# Nanobody mutations at a helix and strand site on futalosine hydrolase

A histidine on one of the target's helices was the landmark of this site, met by tyrosine, phenylalanine and serine side chains from the starting nanobody (VHH). The target was futalosine hydrolase from a Chitinophagaceae bacterium, and the sequence used may be one domain of the protein. All structures and effects here are computational: a prediction decided each outcome, and nothing was measured in an assay.

Target sequence: MYILLAAATPLEIAPFSHLLESSGPSWQGQEVEILITGVGSLIASWSLAKAIHHRRPDFMIQAGIAGSMNPNILPPQVVIVQNERMGDLGAEDKEGFSDVFDLALTDGAAFPFTGGSLPNPLVREGADYLGLPTAQGVTVNEITTRKERIISLKNKYLVSVESMEGAAFHYAALSEHIPFLQVRAISNTVGERNKQHWKIKEAIQALNDSLITLLPQLQNI

Starting nanobody: QVQLQESGGGLVQAGGSLRLSCAASGNLGSNSLMGWYRQAPGKEREFVASIDDAGMTLYADSVKGRFTISRDNAKNTVYLQMNSLKPEDTAVYYCAVIRFRTYDDPPSKTYWGQGTQVTVSS

A model of the two together, with the target as the first chain:
């Protein structure tokens, strides 16, 4: 199986990449190629599209850290993101934020969207998958810190995990009909402005430990 | 493309210290990892430490608290300060650079130095 493992930065997958170097080019009967997409949906979408067309993977994994808006999902917990929303693509006026689907600028029922979201068909909502809890994701271009914006995202989209690349990954994999998983380790509570309180090292370790356990299980899907 | 030159190995008594250096030349690309691996006789090569271009570090459990990795981005040089050395640290130490694929660049590739011997006597 040829697996494309995408991460926004080398930092996020460094422990697993060092394990691959020690194990050689084939890990447990699987070929894993690491792609660093860069930070943010714009750059990640381009990188994913080029990598997929260069050599189509049998399976895609996105690995990274993320923020949590759910008080029951705390650092360094690892989750599989079942669904993604584009959280800040739209317009804001006196009456609030309207996304591109509300504004009829994009059709939320047009493939690959389902009701303006990007669900993973392999992952059932509300259940664990491959031994990891699942969560609902939102993708932003500006990391959310204002309390009003956190409340707005949660109420509008019913989401709990925030990243900067998740929707781009879901969009690319769904559009290309490639099976995929987004795996996120929680590094922080969304809204925490003091980055010294973030659990980045712990989240990266937990993420990479989960990848070691998760990747062999993909042969059974 | 990328060439690596290690220095600083040698013979040291247990409890002693050594500082390894690795100078990189050529195109590292963006978002590379630099680090150290080691291989003892009759054993497989194992990870020791790594550092990214932002200065974030990772260590193998066997060396945490004793070894410190650092990087001078202006010189493309990585250093490994090895303190409280034990006979079990005896190995050939290899500098490595992982250059990740980012766009339609060539596939990710790891570049290796020739290695430097570290011997810790009891």

Numbering is sequential along each chain and follows no antibody scheme. The landmark histidine, His18, lay in a helical stretch with the target's Pro10, Ala14 and Glu21. The site also took in a strand, from Glu33 to Ile36, and another helix bearing Trp46, Ser47 and Lys50. Each trial mutated the best design so far, called the incumbent, and was compared with it.

## Trial 1: L33R

The predicted effect of L33R was negative. The binder's Leu33, in CDR1, had rested against the target's Pro10 and Ala14, and with arginine the complex could not be modelled reliably. A long, charged side chain probably suited that small nonpolar patch poorly, though there were no trustworthy new contacts to confirm it. The starting design remained the incumbent.

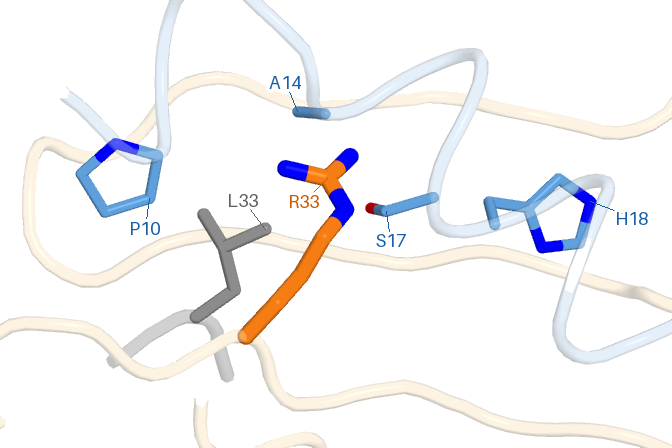
L33R near the target's Pro10, Ala14, Ser17 and His18, with the old side chain in gray, the new one in orange and target residues in blue. The close-ups each come from a single predicted structure, whose polar contacts are dashed; the description keeps to bonds found in a majority of the models.

## Trial 2: F100V

F100V came out behind in the prediction and was dropped. The binder's Phe100, in CDR3, had reached from the target's Pro10, Ile13 and Ser17 across to Ile34 and Ile36 on the strand. Valine gave no dependable placement of the nanobody. It is hydrophobic too, but was probably too short to span helix and strand as the ring had.

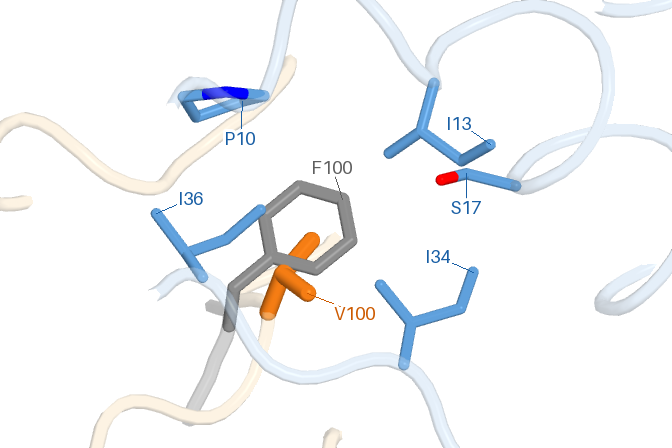
F100V with the target's Pro10, Ile13, Ser17, Ile34 and Ile36.

## Trial 3: L33N and F100I

Together, L33N and F100I had a negative predicted effect. Asparagine put a polar amide where the binder's leucine had met the target's Pro10 and Ala14, while isoleucine replaced the bridging ring with a smaller, branched group. The modelled arrangement was again uncertain, and neither mutation could be blamed individually. Neither was kept.

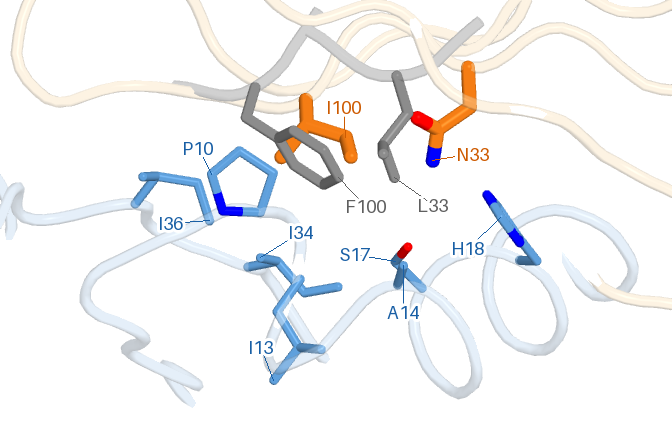
L33N and F100I among the target's Pro10, Ile13, Ala14, Ser17, His18, Ile34 and Ile36.

## Trial 4: L33I and F100A

The design with L33I and F100A came out behind the incumbent in the prediction. Isoleucine preserved the greasy character of binder position 33, but alanine removed the whole ring that had lain between the target's helix and strand. No reliable complex emerged. Loss of the ring could have been enough to explain this, so the discarded pair said little about isoleucine itself.

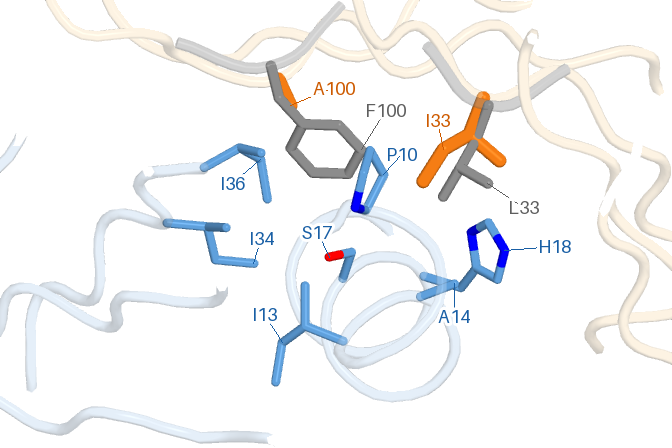
L33I and F100A beside the target's Pro10, Ile13, Ala14, Ser17, His18, Ile34 and Ile36.

## Trial 5: Y103A

For Y103A, the predicted effect was positive. The binder's Tyr103, in CDR3, had leaned on the target's Trp46 and Ser47. Alanine gave up the tryptophan contact, but made a backbone hydrogen bond to Ser47 and touched Lys50. Removing the bulky ring may have let the loop's main chain settle closer to this helix. The mutant became the incumbent.

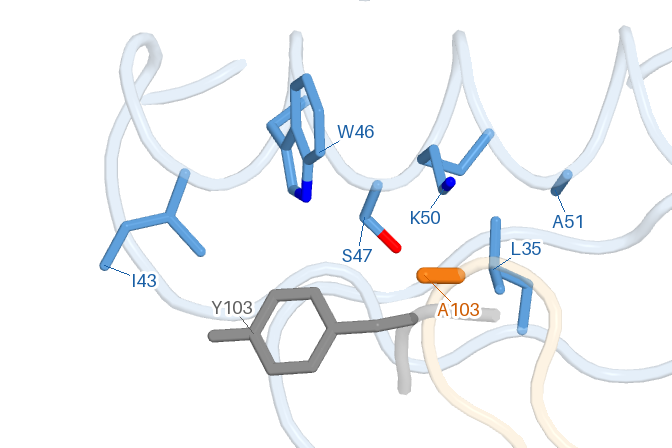
Y103A with the target's Leu35, Ile43, Trp46, Ser47, Lys50 and Ala51.

## Trial 6: M56D and P107E

M56D and P107E together came out ahead in the prediction. At binder position 56, in CDR2, aspartate touched the target's Leu11 as methionine had. In CDR3, Pro107 had only grazed the target's Glu33, and the new glutamate found no lasting partner.

The other changes lay elsewhere. The binder's Ile98 gained contact with the target's Glu21, and its Arg101 gained a hydrogen bond to the backbone of Ala51. The binder's Ala103 traded its backbone hydrogen bond to the target's Ser47 for one to Lys50, while losing its packing against that lysine. A small resettling of CDR3 may have helped, but neither mutation was tested alone. Both were carried forward.

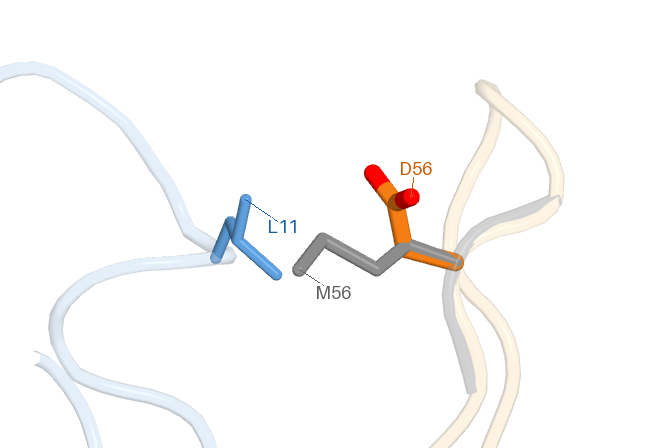
M56D next to the target's Leu11, with the old binder laid onto the new pose.

## Trial 7: L58N

The predicted effect of L58N was neutral. The binder's Leu58, in CDR2, had covered the target's Ala14 and Pro15, which asparagine only brushed. The binder's Tyr37 also lost its packing against the target's His18. These losses made no clear difference, suggesting that the leucine contact was dispensable. The incumbent stayed as it was.

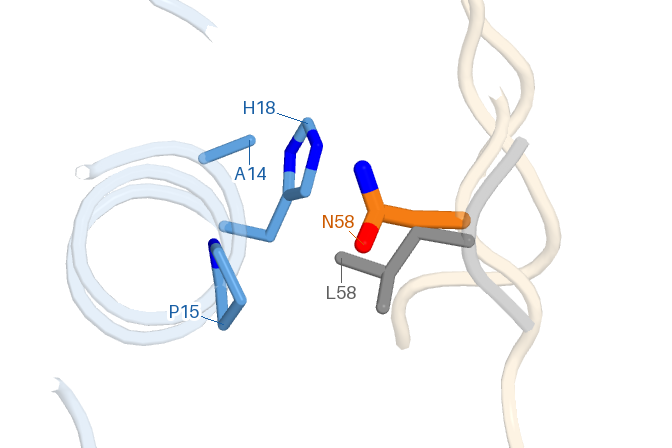
L58N with the target's Ala14, Pro15 and His18.

## Trial 8: I98T

I98T came out about level in the prediction and was not adopted. The binder's Ile98 had lain against the target's Glu21, whereas the smaller, more polar threonine made only a glancing contact with Ser17. The binder's Leu33 and Tyr37 lost their packing against the target's Pro10 and His18, respectively. The contacts did not explain why this cost so little.

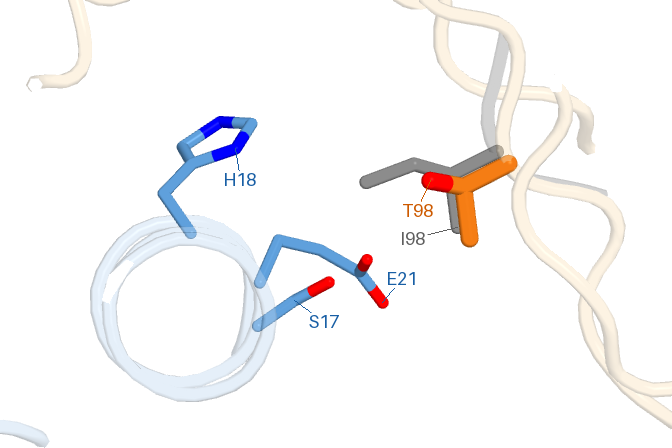
I98T near the target's Ser17, His18 and Glu21.

## Trial 9: F100L and T110R

With F100L and T110R, the predicted effect was strongly negative. Leucine at binder position 100 still met the target's Pro10, Ile34 and Ile36, but no longer reached Ile13 or Ser17. At position 110, arginine replaced threonine's hydrogen bond to the target's Glu21 with a salt bridge and stayed in close contact with it. The binder's Arg101 also lost touch with the target's His54.

The new charge pair did not rescue the design, and both mutations were dropped. Loss of the ring was a plausible cause, in line with the earlier trials, but harm from the arginine could not be excluded.

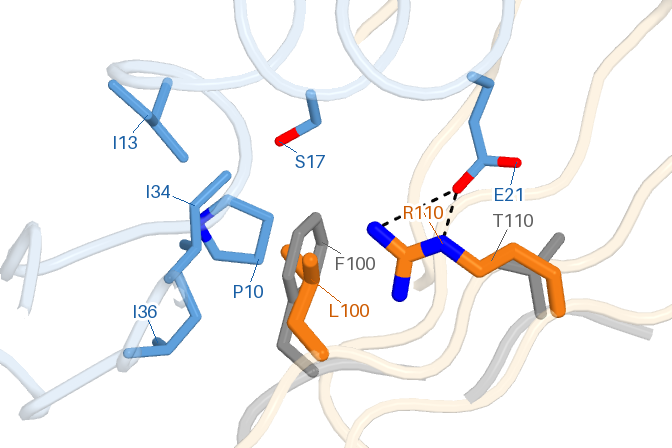
F100L and T110R with the target's Pro10, Ile13, Ser17, Glu21, Ile34 and Ile36.

## Trial 10: R101I

R101I came out ahead in the prediction. The binder's Arg101 had made a salt bridge with the target's Glu33, hydrogen bonds to Tyr2 and the Ala51 backbone, and contacts with Leu35, Ala51 and His54. Isoleucine lost the polar side-chain links and lay against just Glu33 and Leu35. Its backbone kept a hydrogen bond to the main chain of the target's Ile36 and added one to that of Ile34.

Beta-branched residues favor an extended backbone, so isoleucine may have helped CDR3 pair with the target's strand while offering Leu35 a nonpolar neighbor. This design became the incumbent.

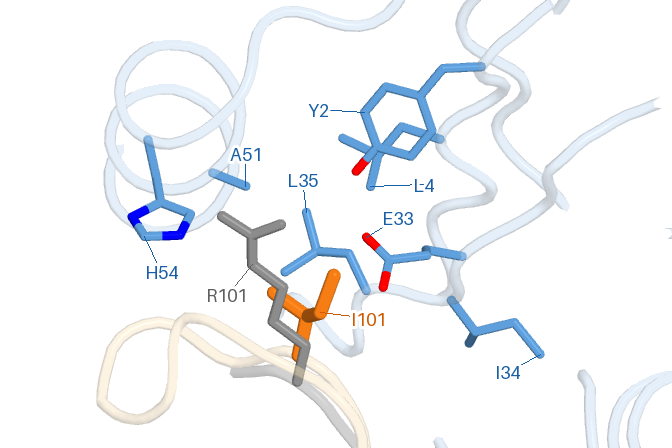
R101I with the target's Tyr2, Leu4, Glu33, Ile34, Leu35, Ala51 and His54.

## Trial 11: F100T

F100T left the design far behind in the prediction. In the incumbent, the binder's Phe100 touched the target's Pro10 and Ser17 as well as Ile34 and Ile36. Threonine held only the strand isoleucines. Nearby, the target's His18 gained contact with the binder's Ile98 and lost its packing with Ser50. As with valine, the side chain appeared too small to join helix to strand, and phenylalanine was retained.

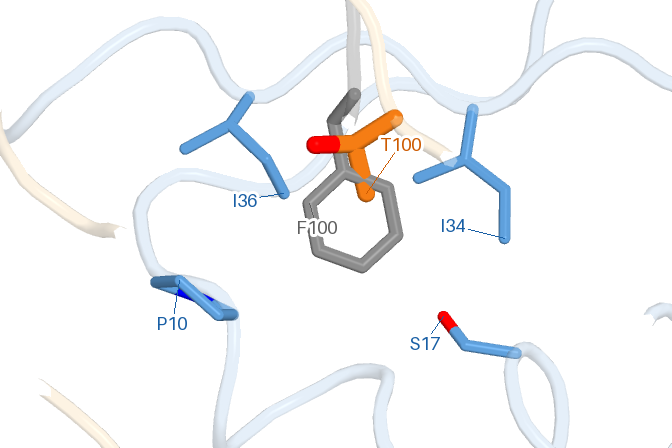
F100T with the target's Pro10, Ser17, Ile34 and Ile36.

## Trial 12: D53Y

D53Y made no appreciable difference to the prediction. Neither aspartate nor tyrosine at this CDR2 position engaged the target consistently, so the added ring seemed to have nothing to act on. The binder's Asn31 lost contact with the target's Pro10 at no evident cost. The mutation was left out.

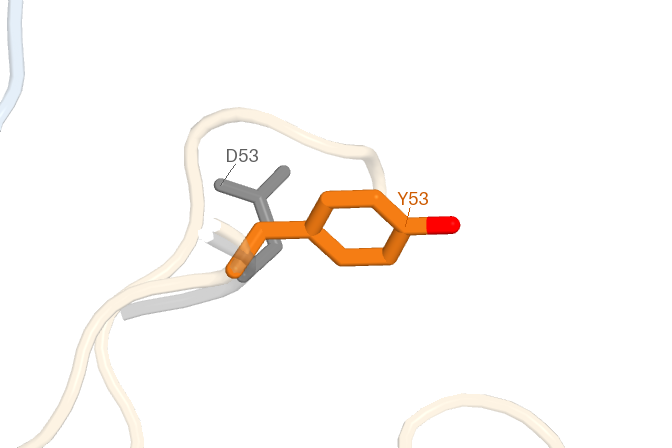
D53Y, with no target residue close enough to be drawn.

## Trial 13: G55R

For G55R, the predicted effect was neutral. The binder's Gly55, in CDR2, had no persistent contact with the target, and even the long arginine found none. The new charge probably faced solvent. The incumbent was unchanged.

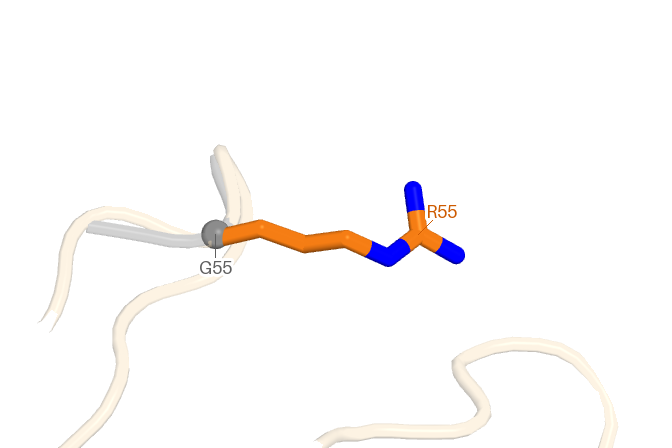
G55R, with no target residue near enough to be shown.

## Trial 14: N31Q

N31Q finished roughly even with the incumbent in the prediction. The binder's Asn31, in CDR1, had sat against the target's Pro10 and Ile36, and glutamine did the same. Lengthening the amide side chain by a methylene apparently added nothing useful, and asparagine stayed.

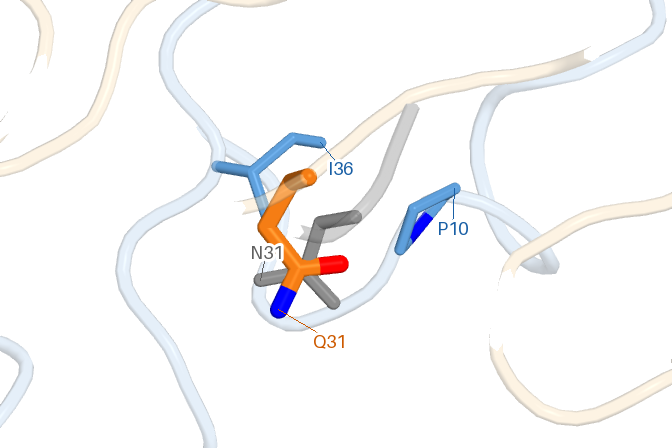
N31Q against the target's Pro10 and Ile36.

## The final design

The best design overall came from trial 10 and carried M56D, R101I, Y103A and P107E. It came out far ahead of the starting nanobody in the prediction, and its interface was modelled with confidence.

Final nanobody: QVQLQESGGGLVQAGGSLRLSCAASGNLGSNSLMGWYRQAPGKEREFVASIDDAGDTLYADSVKGRFTISRDNAKNTVYLQMNSLKPEDTAVYYCAVIRFITADDPESKTYWGQGTQVTVSS

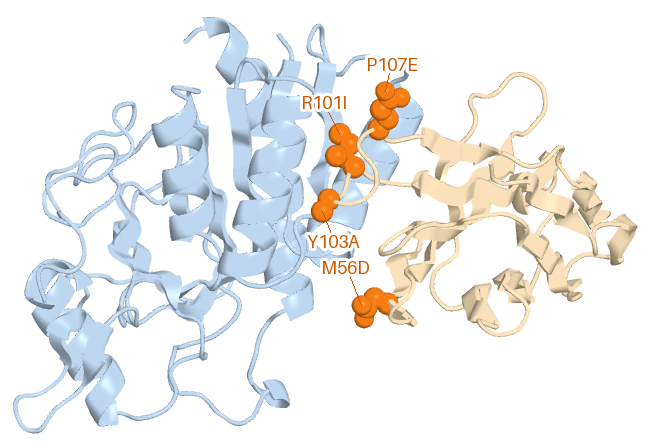
The whole final complex, with the target in pale blue, the binder in pale orange and the side chains that differ from the start as orange spheres.

## What this target wants from a binder

The predictions favored a CDR3 anchored between the target's helix and strand. At binder position 100, that meant phenylalanine spanning the target's Pro10, Ser17, Ile34 and Ile36. Every design with a smaller residue there fell behind, although only valine and threonine were tested alone. At position 101, isoleucine with backbone pairing to the strand was preferred to arginine with its salt bridge. At position 103, alanine was preferred to tyrosine beside the target's Ser47 and Lys50.

Along the helix, the modelled interface retained the binder's Leu33 against the target's Pro10 and Ala14. The target's His18 took hydrogen bonds from the binder's Tyr37 and Ser50, with Phe47 alongside, though these three were never mutated. The binder's Thr110 hydrogen-bonded to the target's Glu21. Asp56 and Glu107 in the binder were favored only as a pair, and the mutations tried at positions 31, 53, 55, 58 and 98 were neutral.

The predictions argued most clearly against shrinking the binder's Phe100 or placing arginine at position 33. They also gave no support to trading the aromatic anchor for a salt bridge elsewhere.